# Side-chain replacements in a minibinder against RimM

The target was ribosome maturation factor RimM from Thermoflavifilum.

Target sequence: MARLVTGYAENYYPVGKIVGVRGIRGEMVVQHTMGEDPVLDQWEVVFIELRKHSFIPYFIQSAQLPNTHELWLQLQEIQTREQALPLIHKQLYLPEEEFRARAPHSPFQLLGYEIHIQDKSSPGCLGLVEEIIEAPTQLILKTFYQQKEILIPLNEQTWVATDSRKRQLHLRLPEGLLDVYL

Starting binder: MSRKAQRAAANAFRQLGYNPDYTLKLVGEAEDENGNIIFFFRLASEDDEDMVIYAVDADSGEIVDSTVAEDPEEEEEFIEEFVEELEEEEEEEQ

A model of the two together, with the target as the first chain:
Amino acid sequence: MARLVTGYAENYYPVGKIVGVRGIRGEMVVQHTMGEDPVLDQWEVVFIELRKHSFIPYFIQSAQLPNTHELWLQLQEIQTREQALPLIHKQLYLPEEEFRARAPHSPFQLLGYEIHIQDKSSPGCLGLVEEIIEAPTQLILKTFYQQKEILIPLNEQTWVATDSRKRQLHLRLPEGLLDVYL
Amino acid sequence: MSRKAQRAAANAFRQLGYNPDYTLKLVGEAEDENGNIIFFFRLASEDDEDMVIYAVDADSGEIVDSTVAEDPEEEEEFIEEFVEELEEEEEEEQ
């Protein structure tokens, strides 16, 4: 008897941006966002957002970490510099299950977490992490509160706790921060 | 999406060409009693009014069936009919 599963809803998580081409065989330089110790073993497929919300799967030929921030990536279907050049500036993604396995230390693991404010002026859930912006010394979390876009710094002064089981991020915000947006 | 589904998606897209205007979405999975898996992918583009549904064999990566669907009901019907045919073949072989 065959078993049928339907009703998929796939979330894609960013793992890097193609910023250059290396050599004549179309190997690409990726500024990756996978965090520390990404898992490259047996990595077969990566998705490239070629157009808005169009996530195209490509087979990986090889992947290497020359340093902590770069990924050198050769794709099976991209074998020349001419084929690689149009991909510069495209964002790379993985589906949720693969992302969790390969990028356990990526800041983008926080996407979808509840933001909870623990200080005396604004207790409770503010919203979900909708977008994460990497800045030189901190992360900027984007959320919506009362239909307004709120940008929240995540750094040593604002972080209280991360609860991965409940997918909750507990923060202490500077006094008056929300007043700027409200 | 499992690793097998990701591989099947990549195999399907390679067979169809890399057109940046297309969207590929996993919409179904069927497994028979022997553990053989078929993945169903919807391929659509901004300019096309219809959707094409591809049935892809997980082991070989080959597109083994397809249909044009004008709406989600036709997509579901295609998947269900494919599974029914698969079950009938299993019963005849036993």

All structures and binding outcomes here were computed, with no affinity measurements behind them.

## The first helix and neighboring segments

Changing binder methionine 1 to tyrosine, tyrosine 22 to aspartate and valine 27 to glutamate sent computed binding far down from the start. Tyr1 kept a backbone hydrogen bond to target Glu10 and added packing against target Glu10 and Phe47, while the other positions' contacts held steady. The contacts did not explain the loss, though the two new negative charges may have been costly.

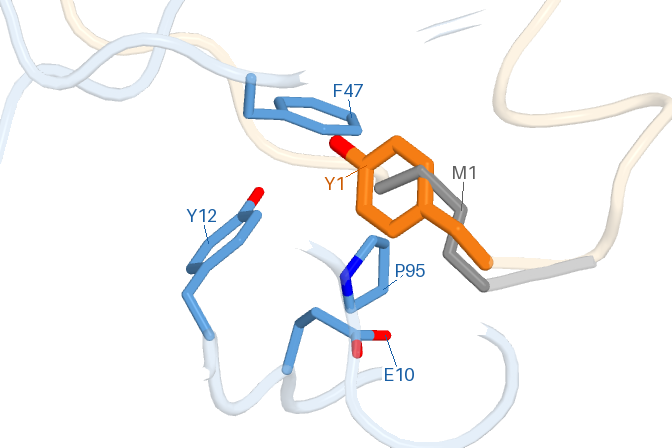
Methionine 1 to tyrosine near target Glu10, Phe47 and Pro95, with the old side chain gray, the new one orange and target residues blue. Dashes in these pictures mark polar contacts in a single prediction; only those that persist from model to model count as bonds in the text.

A design combining alanine 10 to glycine, tyrosine 18 to isoleucine and glutamate 31 to aspartate was predicted to bind much more weakly. In the first helix, Ala10 had nestled against target Val45, Pro57 and Phe59, while loop residue Tyr18 had rested on target Ile56, Tyr58 and Glu77. Their smaller successors only grazed the surface, and the shorter Asp31 lost a salt bridge to target Arg3. Any of these losses could have mattered.

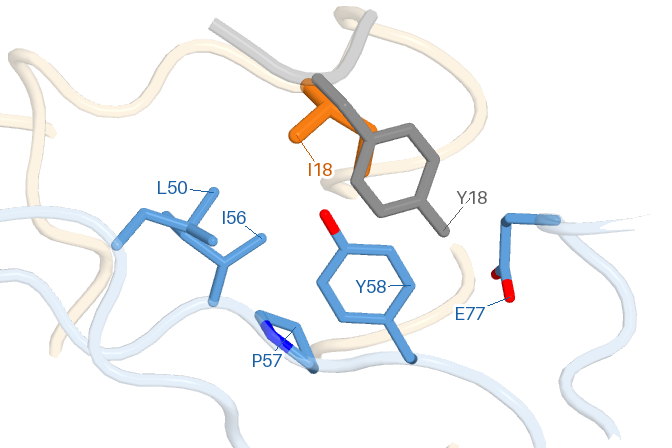
Tyrosine 18 to isoleucine, beside target Ile56, Tyr58 and Glu77.

Alanine 10 to phenylalanine, phenylalanine 13 to tryptophan and glutamate 31 to arginine were together predicted to be strongly deleterious. No reliable bound arrangement emerged. Larger rings may have crowded the patch around target Pro57, where Ala10 and Phe13 had sat, and Arg31 would have faced the like charge of target Arg3.

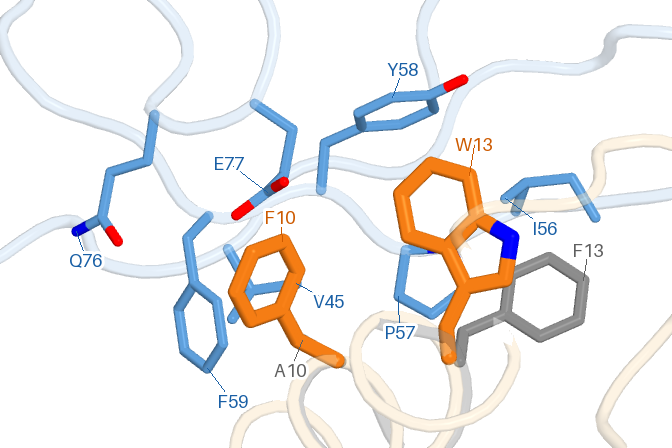
Alanine 10 to phenylalanine and phenylalanine 13 to tryptophan, overlaid on the earlier pose near target Ile56, Pro57 and Phe59.

With arginine 7 to alanine, alanine 10 to methionine and aspartate 21 to glutamate, computed binding fell steeply. The binder sat differently, and none of the new residues held a lasting contact. Ala7 could not reproduce the salt bridge to target Glu44, Glu21 lost the one to target Arg51, and Met10 was possibly too long for alanine's niche.

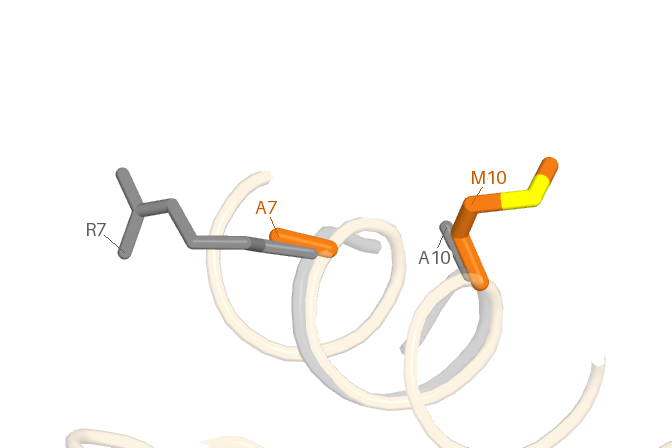
Alanine 10 to methionine and arginine 7 to alanine, with the old binder superimposed on the new pose.

## Around the two amino termini

Replacements of methionine 1 to histidine and valine 83 to alanine gave much weaker predicted binding. His1 let go of target Glu10 and Pro95, and Ala83, in the second helix, no longer reached target Leu4. New packing elsewhere, on target Ala2 and Val5, apparently did not compensate.

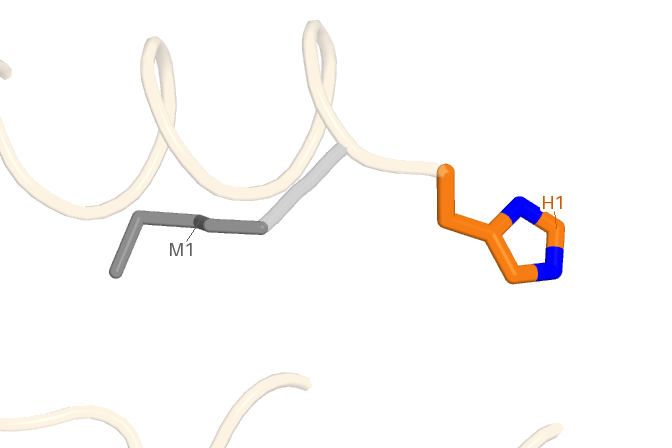
Methionine 1 to histidine, with the old binder superimposed on the new pose.

Glutamate 33 to methionine with glutamate 87 to tyrosine was predicted to be neutral. Loop position 33 gave up its packing and hydrogen bond with target Met1, while Tyr87 settled against that same residue, perhaps an even trade. The starting design remained the current lead.

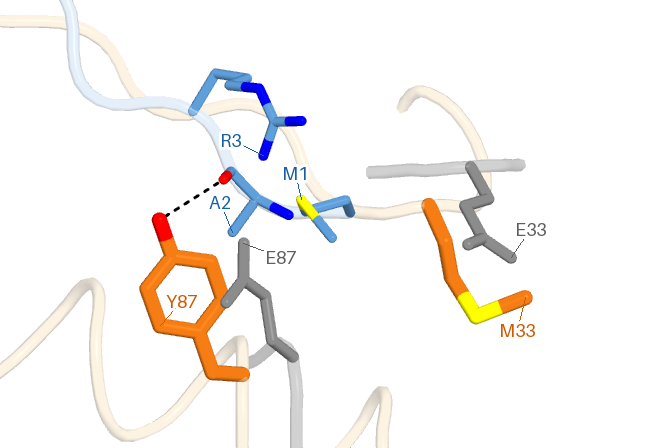
Glutamate 87 to tyrosine and glutamate 33 to methionine, near target Met1, Ala2 and Arg3.

## The first helix and its following loop

Computed binding dropped sharply for glutamine 6 to tryptophan plus tyrosine 18 to leucine. The binder could not be placed with confidence, so any explanation is tentative. Gln6 had fitted among target Val45, Phe47, Pro95 and Glu98, where an indole might be too bulky, and Leu18 lacked tyrosine's broad aromatic face.

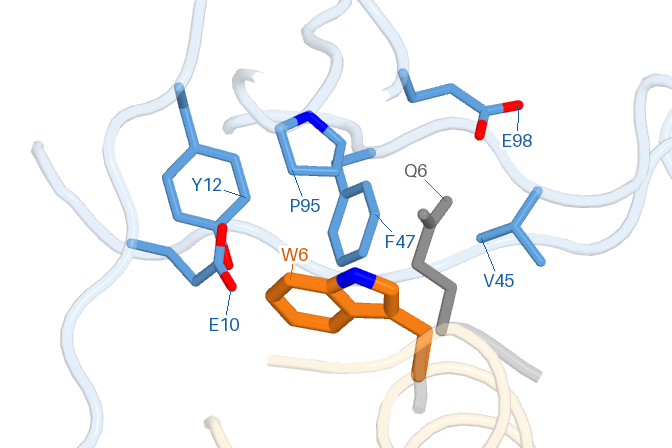
Glutamine 6 to tryptophan, among target Val45, Phe47, Pro95 and Glu98.

The design carrying methionine 1 to isoleucine, phenylalanine 13 to glutamine and tyrosine 22 to tryptophan was predicted to bind far more weakly. Its placement was uncertain. A polar glutamine plausibly covered target Ile56 and Pro57 less well than Phe13 had, though that replacement was not tested alone.

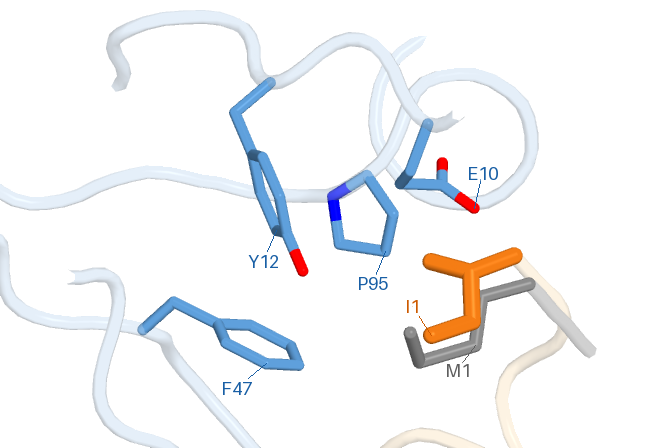
Methionine 1 to isoleucine, overlaid on the earlier pose near target Glu10, Phe47 and Pro95.

Taking arginine 7 to asparagine, asparagine 11 to methionine and arginine 14 to histidine lowered computed binding greatly. Met11 still lay against target Phe59, but position 7 no longer did, and the salt bridges to target Glu44 and Glu77 gave way to hydrogen bonds. This suggested that those acidic residues prefer long, positively charged partners.

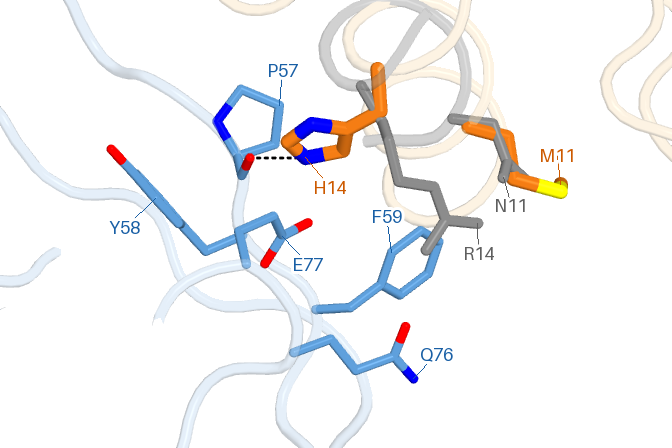
Arginine 14 to histidine and asparagine 11 to methionine, beside target Pro57, Phe59 and Glu77.

With threonine 23 to glycine and leucine 24 to proline, the design was predicted to bind more tightly. Both loop positions had contributed little direct contact. Now the Gly23 backbone hydrogen-bonded to target Ser54, and Pro24 leaned on target Pro57. Glycine permits unusual backbone angles and proline restricts motion, so together they may have shaped the loop to fit. Both were carried forward in the current lead.

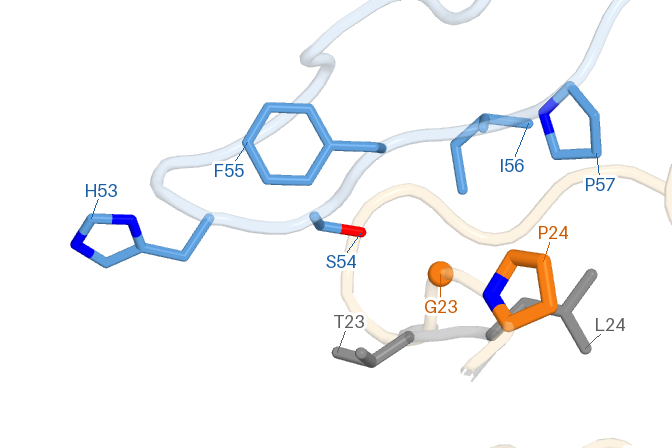
Threonine 23 to glycine and leucine 24 to proline, along target His53 through Pro57.

On that background, glutamine 6 to leucine, tyrosine 22 to leucine and proline 24 to isoleucine were predicted to be deleterious. Leu6 kept glutamine's packing partners, and Ile24 added backbone hydrogen bonds to target Tyr12 and Phe55. However, Leu22 lost the backbone bond to target Ser54, and binder Ala10 slipped off target Pro57. Those losses, or a looser loop, may have outweighed the gains.

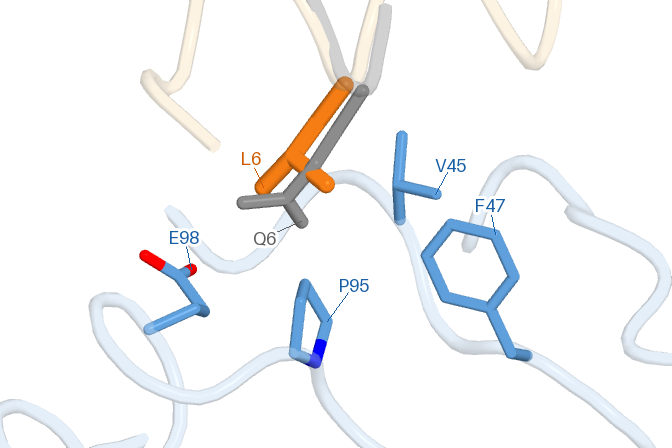
Glutamine 6 to leucine, among target Val45, Phe47, Pro95 and Glu98.

Phenylalanine 13 to methionine, arginine 14 to glutamate and glycine 23 to lysine drove computed binding far down. The binder adopted another pose, with all three positions disengaged. Reversing the charge opposite target Glu77 was one likely cause, alongside losing the Phe13 ring and glycine's backbone freedom.

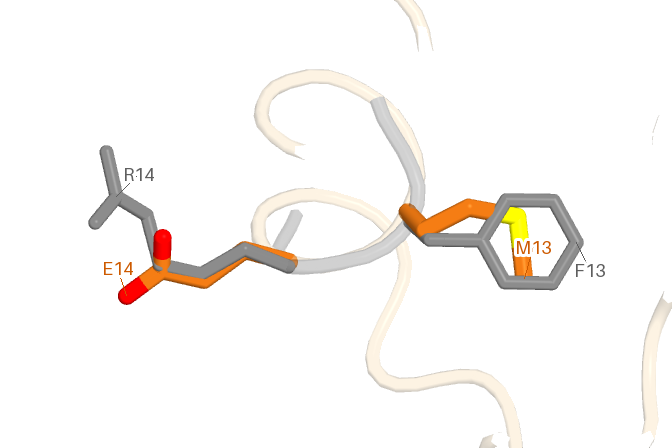
Arginine 14 to glutamate and phenylalanine 13 to methionine, with the old binder superimposed on the new pose.

## The paired strand and second helix

Predicted binding hardly moved with tyrosine 22 to tryptophan and glutamate 31 to histidine, and neither was kept. Trp22 lost the backbone bond to target Ser54. His31 preserved backbone pairing with target Arg3 and exchanged the salt bridge for a hydrogen bond and packing, so a negative charge seemed dispensable there.

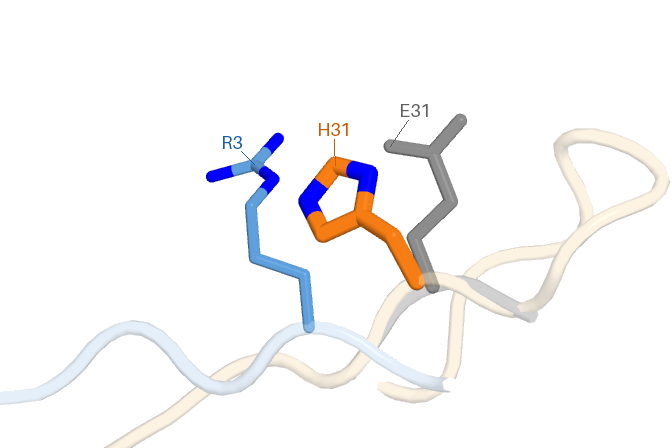
Glutamate 31 to histidine, opposite target Arg3.

Alanine 30 to valine, glutamate 76 to methionine and isoleucine 79 to leucine were jointly predicted to be beneficial. Where Ala30 had only brushed the target, Val30 packed against its Ala2, Arg3 and Leu4. In the second helix, Met76 reached target Thr6, which Glu76 had not, and Leu79 stayed on target Leu4. Added nonpolar contact and valine's preference for strands probably helped, even though binder Glu31 lost its salt bridge. This design became the current lead.

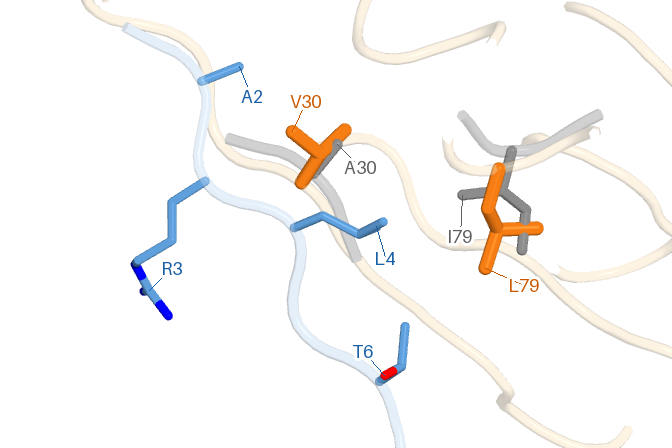
Alanine 30 to valine and isoleucine 79 to leucine, near target Ala2, Arg3, Leu4 and Thr6.

## Beside target Phe59

Asparagine 11 to serine, arginine 14 to lysine and leucine 86 to isoleucine left computed binding about level, so the current lead stood. Ser11 still touched target Phe59. Lys14 lost arginine's contacts with target Phe59 and Gln76 but retained the salt bridge to target Glu77, consistent with charge being the key feature. Ile86 gained packing on target Ala2, which could have masked a cost.

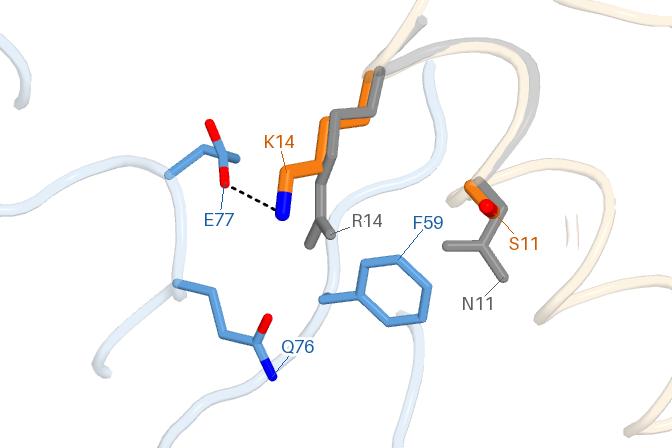
Arginine 14 to lysine and asparagine 11 to serine, beside target Phe59, Gln76 and Glu77.

Pairing asparagine 11 to serine with isoleucine 38 to alanine was predicted to be neutral and was not adopted. Ser11 again met target Phe59, while position 38, in the second strand, had no stable target contact either way. Binder Tyr18 and Val30 lost packing on target Glu77 and Arg3, respectively, without evident penalty.

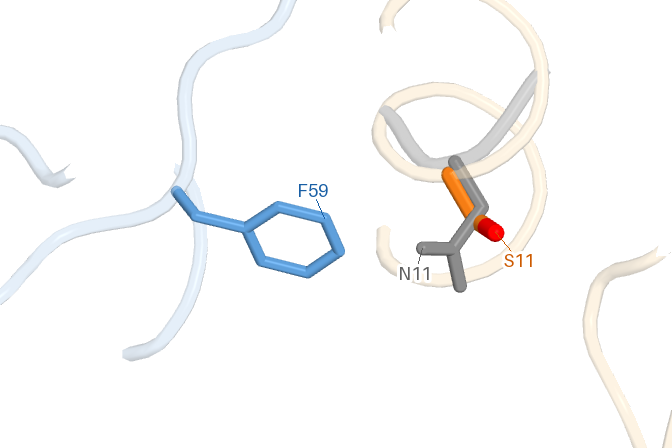
Asparagine 11 to serine, next to target Phe59.

## The whole interface

The best design overall, predicted to bind more tightly than the start, carried threonine 23 to glycine, leucine 24 to proline, alanine 30 to valine, glutamate 76 to methionine and isoleucine 79 to leucine. Its interface was modelled with confidence.

Final binder: MSRKAQRAAANAFRQLGYNPDYGPKLVGEVEDENGNIIFFFRLASEDDEDMVIYAVDADSGEIVDSTVAEDPEEEMEFLEEFVEELEEEEEEEQ

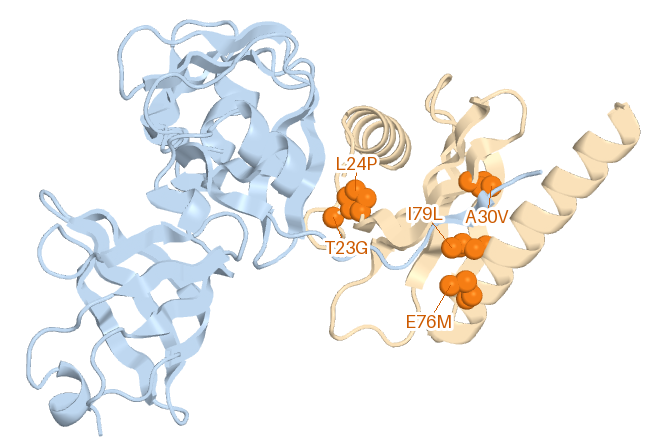
The final complex, with the target pale blue, the binder pale orange and side chains differing from the start as orange spheres.

Because replacements always came in groups, single-position preferences remain inferences. The predictions favored a first helix covering target Val45, Ile56, Pro57 and Phe59 with Gln6, a small Ala10 and an aromatic Phe13, supported by Tyr18 and by positive charges at 7 and 14 facing target Glu44 and Glu77. They also favored Gly23 with Pro24 in the loop, backbone pairing through positions 29 and 31, and nonpolar side chains at 30, 76, 79 and 83 against the target's amino-terminal segment.

Binder positions 11 and 31 tolerated some variation. The predictions argued against combinations that resized Ala10, replaced Met1, Phe13 or Tyr18, or removed the positive charge at 7 or 14.